Mutational analysis of an antibody Fv directed at a YdhG-like protein

The target was a bacterial YdhG-like domain-containing protein. Its modelled binding site spanned a helix, several strands and the adjoining loops, and the binder was an antibody Fv. All structures and binding effects described here were predicted, and none was measured.

Target sequence: MADAKTKPTAASVDEYLASRATAQQLVDCHAIMAICARVTGHPPVMWGPSIVGFGSYSYRYDSGHSGTSCLTGLAVRGKELVVYLMVEDPAQMELLTRLGKHRRTAACLYLKRLADVDTAVLEQLIAASVADLQRRYPGATPA

Starting design: VH: EVKLLESGGGLVKPGGSLKLSCTASGIIFSKYTMSWVRQIPEKRLEWVASISHKSVAEYPDSVAGRFTISRDNVRNILYLQMSSLRSEDTALYYCARGIFLDYWGQGTLVTVSS VL: DIVMTQAAFSNPVTLGTSASISCRSTKSVEDLIGFYQVYWYLQKPGQSPQLLIYQGTDRASGVPNRFSSSGSGTDFTLRISRVEAEDVGVYYCAQNVNMPWTFGGGTKLEIK

Here is the predicted structure of the unmutated complex.
Amino acid sequence: MADAKTKPTAASVDEYLASRATAQQLVDCHAIMAICARVTGHPPVMWGPSIVGFGSYSYRYDSGHSGTSCLTGLAVRGKELVVYLMVEDPAQMELLTRLGKHRRTAACLYLKRLADVDTAVLEQLIAASVADLQRRYPGATPA
Amino acid sequence: EVKLLESGGGLVKPGGSLKLSCTASGIIFSKYTMSWVRQIPEKRLEWVASISHKSVAEYPDSVAGRFTISRDNVRNILYLQMSSLRSEDTALYYCARGIFLDYWGQGTLVTVSS
Amino acid sequence: DIVMTQAAFSNPVTLGTSASISCRSTKSVEDLIGFYQVYWYLQKPGQSPQLLIYQGTDRASGVPNRFSSSGSGTDFTLRISRVEAEDVGVYYCAQNVNMPWTFGGGTKLEIK
């Protein structure tokens, strides 16, 4: 059993959001989901119990390790909204300076409210991350 | 007030069949994932089946092919059809609500014994 | 399947003091975005399980803040500050990051 990675499921996105999101977070989640759907061309699918994912890609490292992930997605975690996206190049770093209030890791962007950020910049960040994954993993699900 | 009430448990011989029911009230049943979880008294809890709001079912290998979960969203009833029963299926069977198993019924006892 | 392991008994505690209950998984229960999908349930004597903590550290509705969960990797702890008589029961950890759902064997909280 080597699979510690989250997989797509048949679970309800609406049930997840109703169980986790405040009324304000729900509005913000739907706005972010609309961006993700537009950028990827895919409907939302639950990945594991807590991630609303869009699209997919398969990866294989030189070591032989392989797996799948969604191209982008979101989650609700306490008072934060989490957007799954990769920030790896100077153009994305520049976009972050114009985004608004956030914190991040290599693979996640954390927002308290969508009103704290420029949604056009957020869409550009998501689009850049998806495009980069599609370039690096040519078998990825098309946008 | 949310209520989940299981019924249909009883004594059955190995190889036999039994159908459990769980009646739900106080919720919009059709919006929830529903699950069966079983427990040998003071022992490990074991997930047995889940069914999504769109009637997509999942099972662990231990019961796959022998148990069938289903739901009646008109009557707000969750079912578990059990067949080819074995002694290791003896347990208290709970129905549980939601993707987090956030509300559990009182359970119905199934005893598989010759 | 991911195995969740708990000791059968906690060290007995005095009312009003803290208790800790440990849980270990055989594999990481971290999801794609770095959250641990660990759940805690309490089964009081004669009752069905009730949800205390879901998706790592979030308390279920009505659960007081003296219950908290922490951990990383494969090791997780439920901490109960100011233990009350009503806290007696068996505590189960669980995961659902890799189906099937799996539960720990339960840890019985004992009061001195």
């Amino acid at each position: 059993m080597a699979d510690a990675k989250t997989k797509p499921t048949a679970a309800s996105v609406d049930e997840y959001l109703a169980s986790r999101a405040t009324a304000q977070q729900l509005v913000d989640c739907h706005a972010i989901m609309a961006i993700c759907a537009r950028v990827t061309g895919h409907p939302p699918v639950m990945w594991g119990p807590s991630i609303v994912g869009f699209g997919s890609y398969s990866y294989r490292y030189d070591s032989g390790h392989s797996g799948t992930s969604c191209l982008t997605g979101l989650a609700v975690r306490g008072k934060e909204l989490v957007v799954y996206l990769m920030v790896e190049d100077p153009a994305q770093m520049e976009l972050l300076t114009r985004l608004g209030k956030h914190r991040r890791t290599a693979a996640c962007l954390y927002l308290k409210r969508l009103a704290d950020v420029d949604t056009a910049v957020l869409e550009q960040l998501i689009a850049a991350s998806v495009a980069d994954l599609q370039r690096r993993y040519p078998g990825a699900t098309p946008a | 007030e949310v209520k989940l009430l299981e019924s249909g448990g009883g004594l059955v011989k190995p190889g036999g069949s039994l159908k459990l029911s769980c009646t739900a009230s106080g919720i919009i049943f059709s919006k929830y994932t529903m699950s069966w979880v079983r427990q040998i008294p003071e022992k490990r809890l074991e997930w047995v089946a889940s069914i999504s709001h769109k009637s997509v079912a999942e099972y662990p290998d231990s019961v796959a092919g022998r148990f069938t979960i289903s739901r009646d969203n008109v009557r707000n009833i969750l079912y578990l059809q059990m067949s080819s029963l074995r002694s290791e299926d003896t347990a208290l069977y709970y129905c549980a609500r939601g993707i987090f198993l956030d509300y559990w019924g009182q359970g119905t006892l199934v005893t598989v014994s010759s | 399947d991911i195995v969740m392991t708990q000791a059968a008994f906690s060290n007995p505690v005095t009312l009003g003091t803290s208790a800790s209950i440990s849980c270990r998984s055989t594999k990481s229960v971290e999801d794609l975005i770095g959250f641990y999908q660990v759940y805690w349930y309490l089964q009081k004597p004669g009752q069905s399980p009730q949800l205390l903590i879901y998706q790592g550290t979030d308390r279920a509705s009505g659960v007081p803040n003296r219950f908290s969960s922490s951990g990383s990797g494969t090791d997780f702890t439920l901490r109960i500050s100011r233990v009350e008589a009503e806290d007696v029961g068996v505590y189960y950890c669980a995961q659902n990051v890799n189906m099937p759902w799996t539960f720990g064997g339960g840890t019985k909280l004992e009061i001195k």

Residues are numbered sequentially along each chain, not by an antibody scheme. Binder residues are marked heavy or light; all others belong to the target. Initially, the heavy chain lay against the stretch from Ala10 to Arg20, light CDR-L1 covered the surface around Ile51, and light CDR-L2 faced Arg20 and Arg77. Each trial was built on and compared with the incumbent, the best design at that point, and its mutations were discarded unless stated otherwise.

1. Light Phe35Pro with light Asp58Gln sharply decreased predicted affinity. Light Phe35 had rested against target Arg77 and Val82, while light Asp58 formed salt bridges with Arg20 and Arg77. The variant could not be placed reliably, so the loss of the ring and of the charge remained possible causes only.

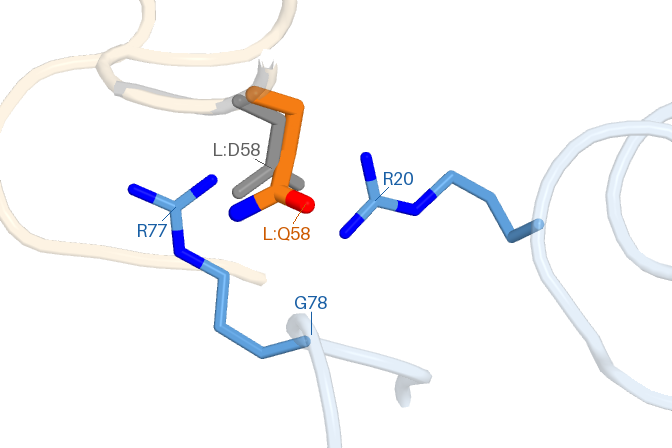
Light Asp58Gln overlaid on the incumbent's pose, with the old side chain gray, the new one orange, and target Arg20, Arg77 and Gly78 blue. Each close-up shows one of several predicted models, with close polar atoms joined by dashes; the discussion ignores those that don't recur across predictions.

2. Heavy Ser52Ala with light Ile33Met greatly increased predicted affinity, and both were carried forward. Light Met33 kept the isoleucine's contacts with target Ile51, Tyr84 and Cys108 and added Leu74, Ala75 and Val82, while light Phe35 reached Tyr110. Heavy position 52 lost a marginal contact with Ala10, and heavy Ile99 its backbone hydrogen bond to Glu15. The longer, flexible methionine probably filled the hydrophobic patch better, although it was not tested alone.

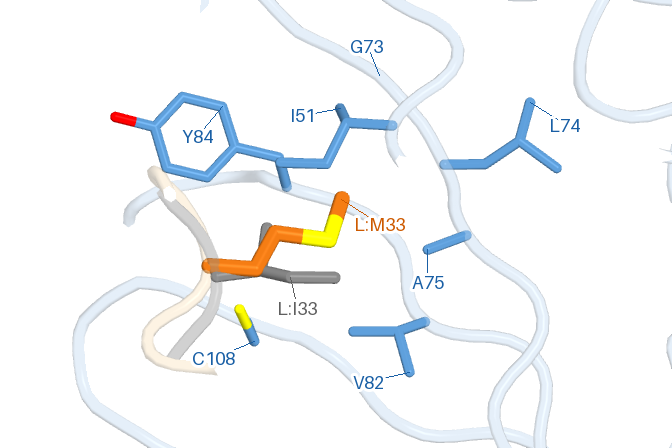
Light Ile33Met among target Ile51, Leu74, Ala75, Val82, Tyr84 and Cys108.

3. The variant carrying light Gln55Ile and light Asn96Leu underperformed in silico. Light Ile55 lay against target Arg20, Ser50 and Arg77 but could not reproduce the glutamine's hydrogen bond to Arg20. Light Leu96 only grazed Pro49, where asparagine had packed. Either loss may have contributed.

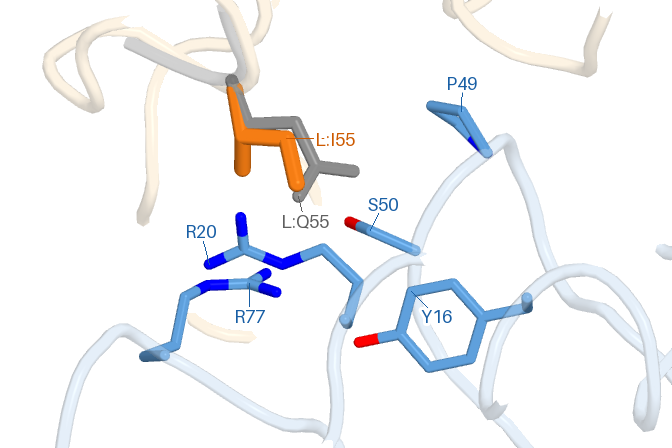
Light Gln55Ile beside target Arg20, Ser50 and Arg77.

4. Heavy Tyr32Phe with light Pro100Leu was predicted to be advantageous, and this variant became the incumbent. Direct contacts did not explain the gain: heavy position 32 still only brushed target Glu15, and light position 100 made no persistent contact. The effect may have been indirect, since heavy Ile99 now met Pro49, heavy Phe100 met Tyr16, and light Gln55 gained a hydrogen bond to Ser50.

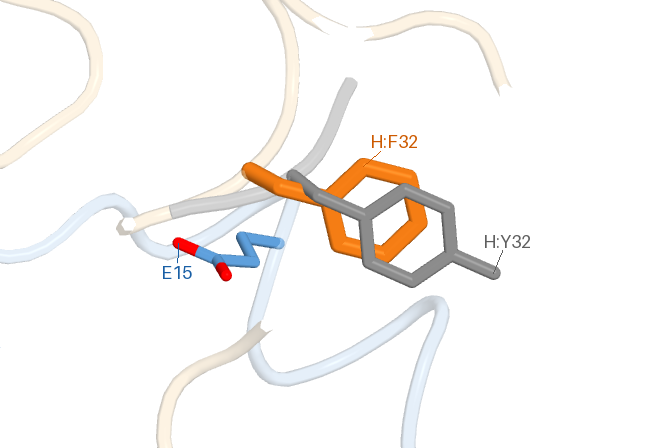
Heavy Tyr32Phe near target Glu15.

5. Light Tyr54Lys with light Gln55Asn was predicted to be severely damaging. Both original residues had hydrogen-bonded to target Arg20, and light Gln55 also to Ser50 and, through its backbone, Arg77. No dependable complex emerged. Lysine may have repelled Arg20, and asparagine may have been too short.

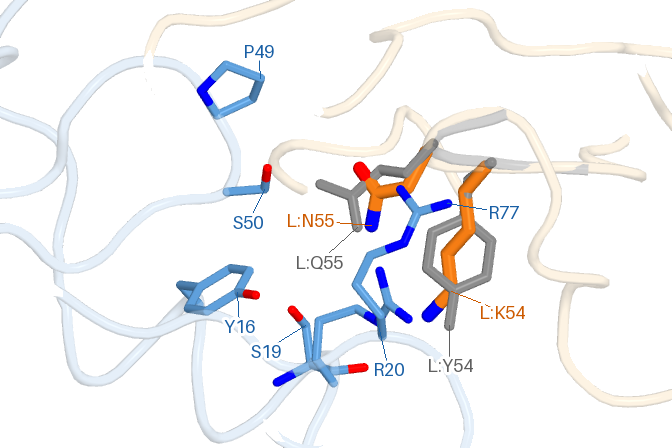
Light Tyr54Lys and light Gln55Asn overlaid on the incumbent's pose near target Arg20, Ser50 and Arg77.

6. With heavy Ile99Thr and light Phe35Ser, predicted affinity decreased steeply. Heavy Thr99 gained hydrogen bonds to target Glu15 but lost contact with Tyr16. Light Ser35 hydrogen-bonded to Arg77 but gave up Val82 and Tyr110. The new polar bonds apparently could not compensate for the lost hydrophobic packing.

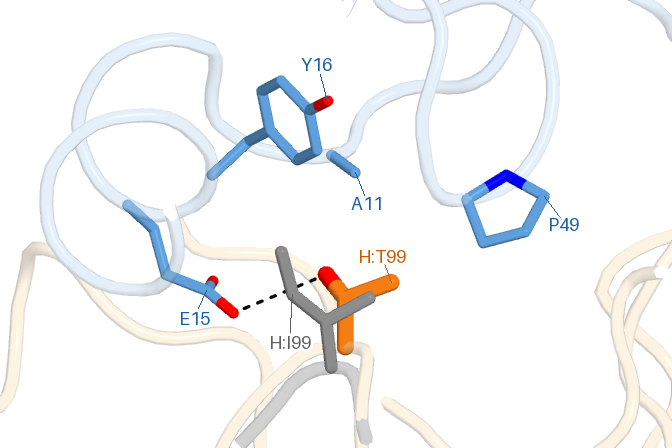
Heavy Ile99Thr with target Glu15, Tyr16 and Pro49.

7. Light Thr57Val with light Asp58Gly underperformed by a wide margin in silico. These mutations removed a hydroxyl that had bonded to target Arg77 and a carboxylate that had paired with Arg20. The variant's placement was uncertain, but depriving both arginines of a polar partner was a plausible cause.

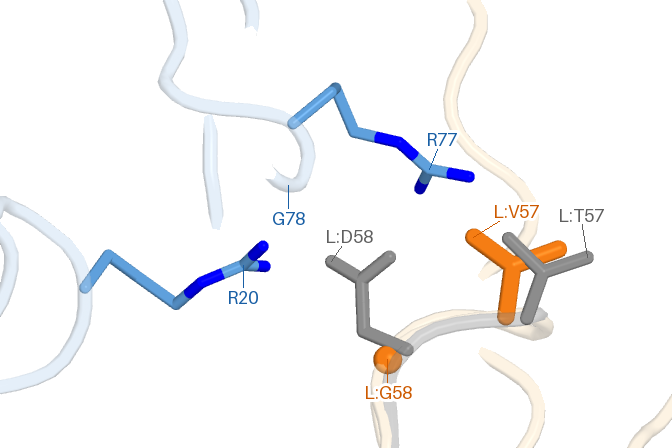
Light Thr57Val and light Asp58Gly overlaid on the incumbent's pose near target Arg20, Arg77 and Gly78.

8. The reversion heavy Phe32Tyr, together with heavy His53Tyr, left predicted affinity essentially unchanged, and the incumbent stood. Heavy Tyr53 lay against target Ser12 as histidine had, and heavy Tyr32 made fuller contact with Glu15. This region seemed to accept alternative aromatic rings.

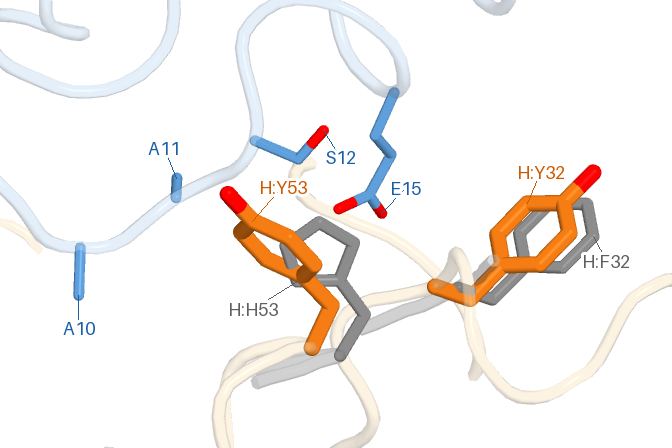
Heavy Phe32Tyr and heavy His53Tyr beside target Ala10, Ser12 and Glu15.

9. Light Leu32Tyr with light Tyr39His decreased predicted affinity. Light Tyr32 retained packing with target Thr6, Trp47, Ile51 and Ser69 and added Cys70 and Tyr84, but its backbone no longer hydrogen-bonded to Thr6. Light position 39 lost a faint contact with Pro49. The bulkier residue at light position 32 may have shifted the loop.

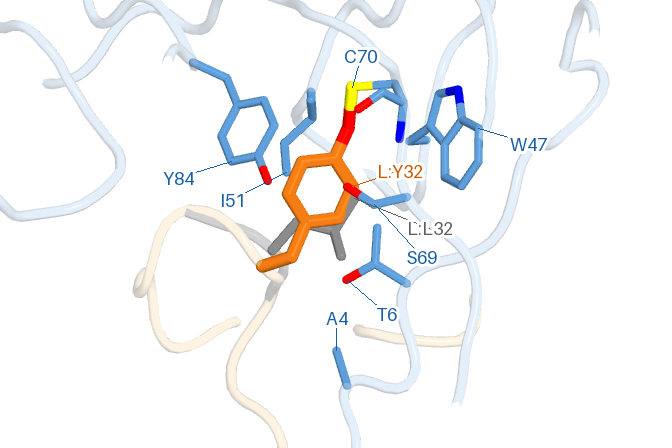
Light Leu32Tyr among target Thr6, Trp47, Ile51, Ser69, Cys70 and Tyr84.

10. Combining light Gln55Trp and light Asn96Lys was predicted to be highly damaging. Light Trp55 spread across target Tyr16, Arg20, Ser50, Val76 and Arg77 but kept none of the glutamine's hydrogen bonds. Light Lys96 still touched Pro49, whereas heavy Ile99 no longer did. Broader contact appeared a poor substitute for specific polar bonds here.

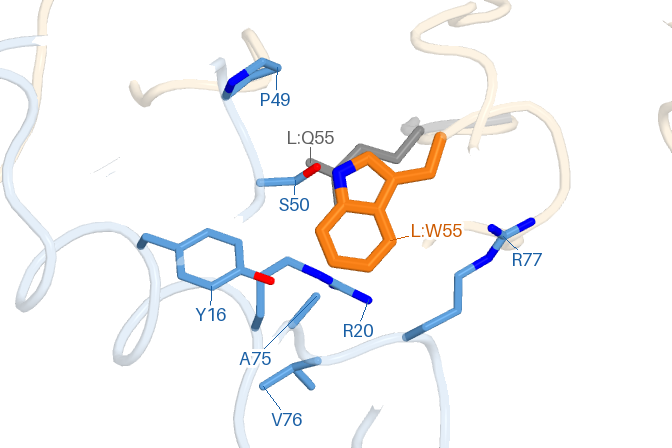
Light Gln55Trp with target Tyr16, Arg20, Ser50, Val76 and Arg77.

11. Heavy Thr33Ser and heavy Phe100Glu were predicted to be tolerated, without displacing the incumbent. Heavy Ser33 preserved the hydrogen bonds to target Glu15. Heavy Glu100 lost the ring's contact with Tyr16 but hydrogen-bonded to Ser19 and formed a salt bridge with Arg20. Light Tyr54 and light Asp58 lost their bonds to that arginine, suggesting an exchange of partners with no net benefit.

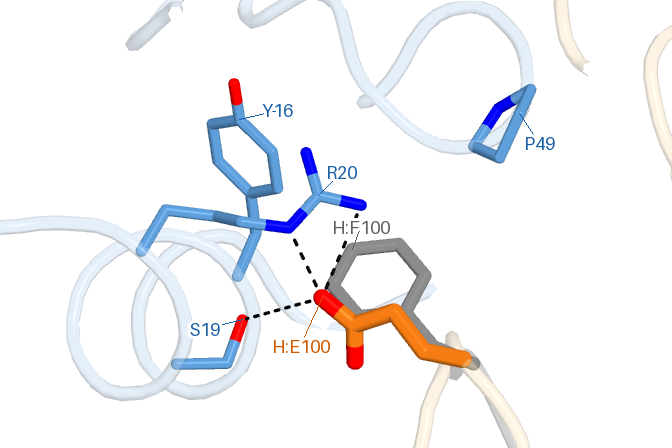
Heavy Phe100Glu beside target Tyr16, Ser19 and Arg20.

12. Light Asp31Glu with light Gln55Asn produced a large decrease in predicted affinity. Light Glu31 stayed against target Ile51 and gained a hydrogen bond to Ser50. Light Asn55 kept its backbone bond to Arg77 but lost the bonds to Arg20 and Ser50, perhaps for lack of reach. Heavy Ile99 also parted from Pro49, and light Met33 from Leu74.

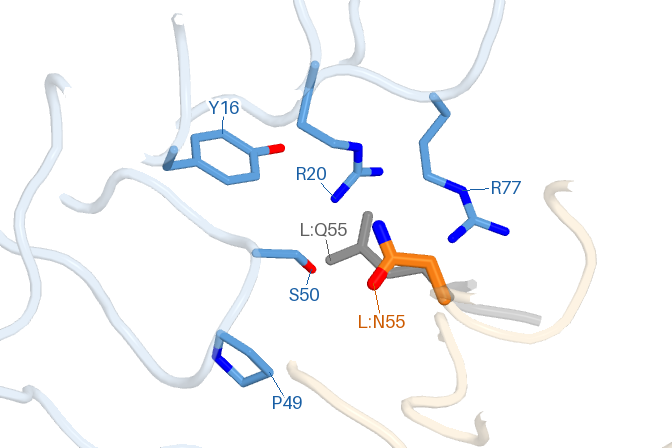
Light Gln55Asn near target Arg20, Ser50 and Arg77.

13. Heavy Asp102Asn with light Asp58Glu performed about as well as the incumbent in silico and was not retained. Heavy position 102 had no lasting target contact in either form. Light Glu58 kept the salt bridge to Arg20, added one to Arg77 and hydrogen-bonded to the Gly78 backbone. Losses elsewhere may have offset this: heavy Ile99 left Pro49, heavy Phe100 left Tyr16, and light Tyr54 no longer bonded to Arg20.

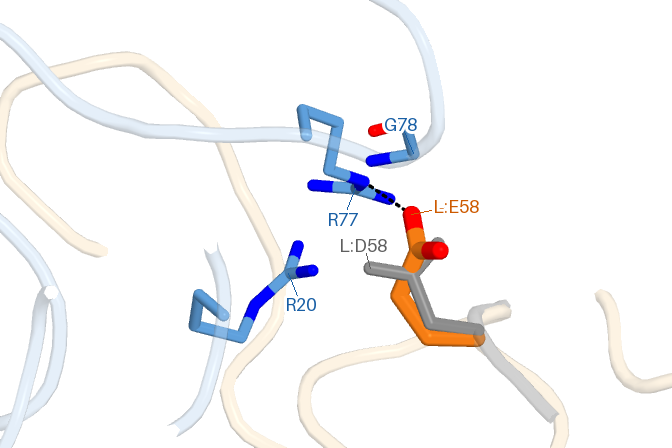
Light Asp58Glu with target Arg20, Arg77 and Gly78.

14. The pair heavy Gly98Asp and light Val97Ser greatly underperformed in silico. Heavy Gly98 had lain just within reach of target Glu15, and light Val97 against Lys5. Without a trustworthy model of the variant, crowding or repulsion near Glu15 and weaker packing at Lys5 remained conjectures.

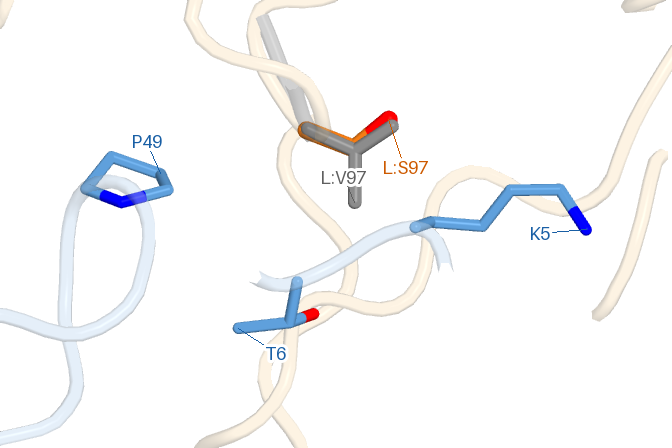
Light Val97Ser overlaid on the incumbent's pose near target Lys5, Thr6 and Pro49.

15. After heavy Ile99Lys and light Tyr54Glu were introduced, predicted affinity decreased drastically. Heavy Ile99 had fitted against target Glu15, Tyr16 and Pro49, and light Tyr54 against Arg20. The new binding geometry was unresolved. Although each new charge complemented a nearby target residue, nonpolar or aromatic packing may have mattered more.

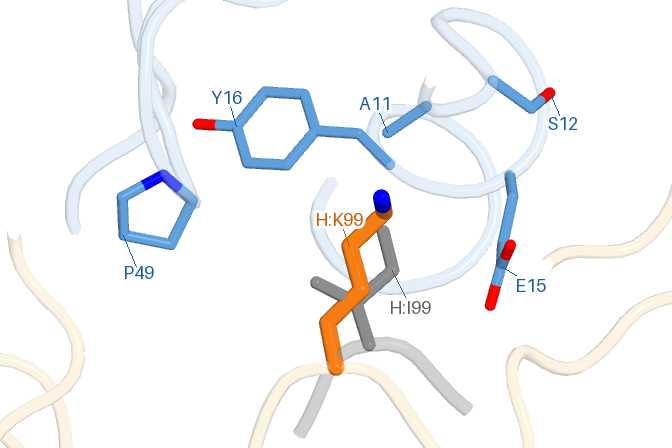
Heavy Ile99Lys near target Glu15, Tyr16 and Pro49.

16. Light Gln55Tyr with light Asn98His was predicted to be damaging. Light His98 gained packing against target Lys5 and a hydrogen bond to its backbone. Light Tyr55, however, touched Arg20, Ser50 and Arg77 without hydrogen-bonding, and light Tyr54 lost its bond to Arg20. These losses probably outweighed the gain.

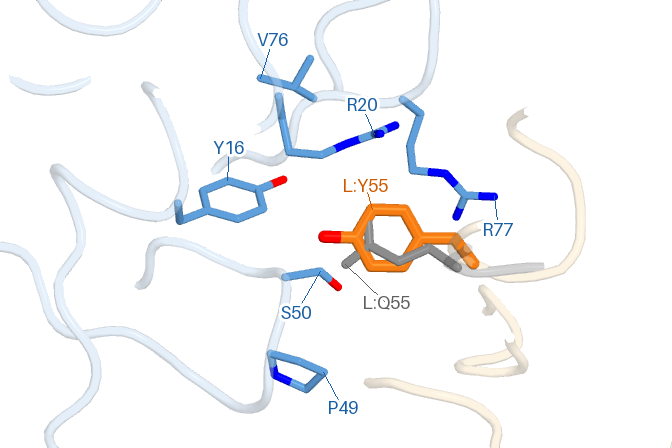
Light Gln55Tyr beside target Arg20, Ser50 and Arg77.

17. Light Asp31Tyr with light Gln37Arg strongly decreased predicted affinity. Light Asp31 had contacted target Ile51, while light Gln37 lay against Pro49 and hydrogen-bonded to Ser50. No reliable arrangement was obtained; the larger side chains may have crowded this surface.

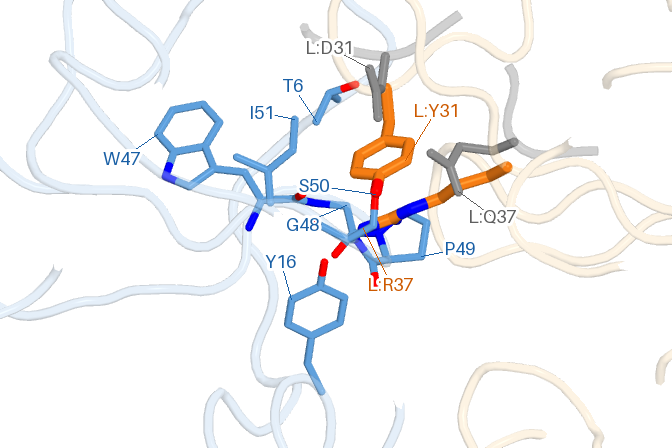
Light Asp31Tyr and light Gln37Arg overlaid on the incumbent's pose near target Pro49, Ser50 and Ile51.

The best design overall came from trial 4 and far outperformed the starting Fv in silico. It carried heavy Tyr32Phe, heavy Ser52Ala, light Ile33Met and light Pro100Leu, and its interface was modelled with confidence.

Final design: VH: EVKLLESGGGLVKPGGSLKLSCTASGIIFSKFTMSWVRQIPEKRLEWVASIAHKSVAEYPDSVAGRFTISRDNVRNILYLQMSSLRSEDTALYYCARGIFLDYWGQGTLVTVSS VL: DIVMTQAAFSNPVTLGTSASISCRSTKSVEDLMGFYQVYWYLQKPGQSPQLLIYQGTDRASGVPNRFSSSGSGTDFTLRISRVEAEDVGVYYCAQNVNMLWTFGGGTKLEIK

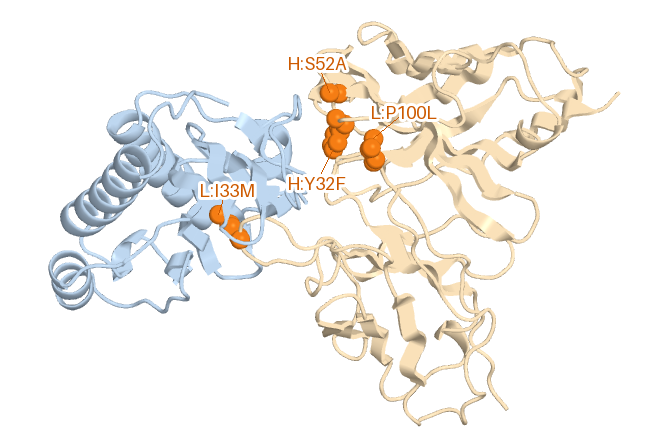
The whole final complex, with the target pale blue, the binder pale orange and the mutated side chains as orange spheres.

Because mutations came in pairs, preferences at single positions remained inferences. The predictions favored a hydrophobic CDR-L1, with light Leu32 against target Trp47 and Ile51, flexible light Met33 reaching Leu74, Ala75 and Val82, and aromatic light Phe35 against Val82 and Tyr110. Around Arg20, Ser50 and Arg77, they favored a polar network of light Gln37, light Tyr54, light Gln55 and light Thr57, with either acidic residue at light position 58. Along the helix, they favored a small hydroxyl residue at heavy position 33 for Glu15 and nonpolar heavy Ile99 against Tyr16 and Pro49, while heavy position 100 accepted phenylalanine or glutamate.

The predictions argued most consistently against replacing light Gln55, since every variant with isoleucine, asparagine, tryptophan or tyrosine there underperformed. They also disfavored variants that removed the ring at light position 35 or the acid at light position 58, placed charges at heavy positions 98 and 99 or light position 54, or enlarged light positions 31, 32 and 37.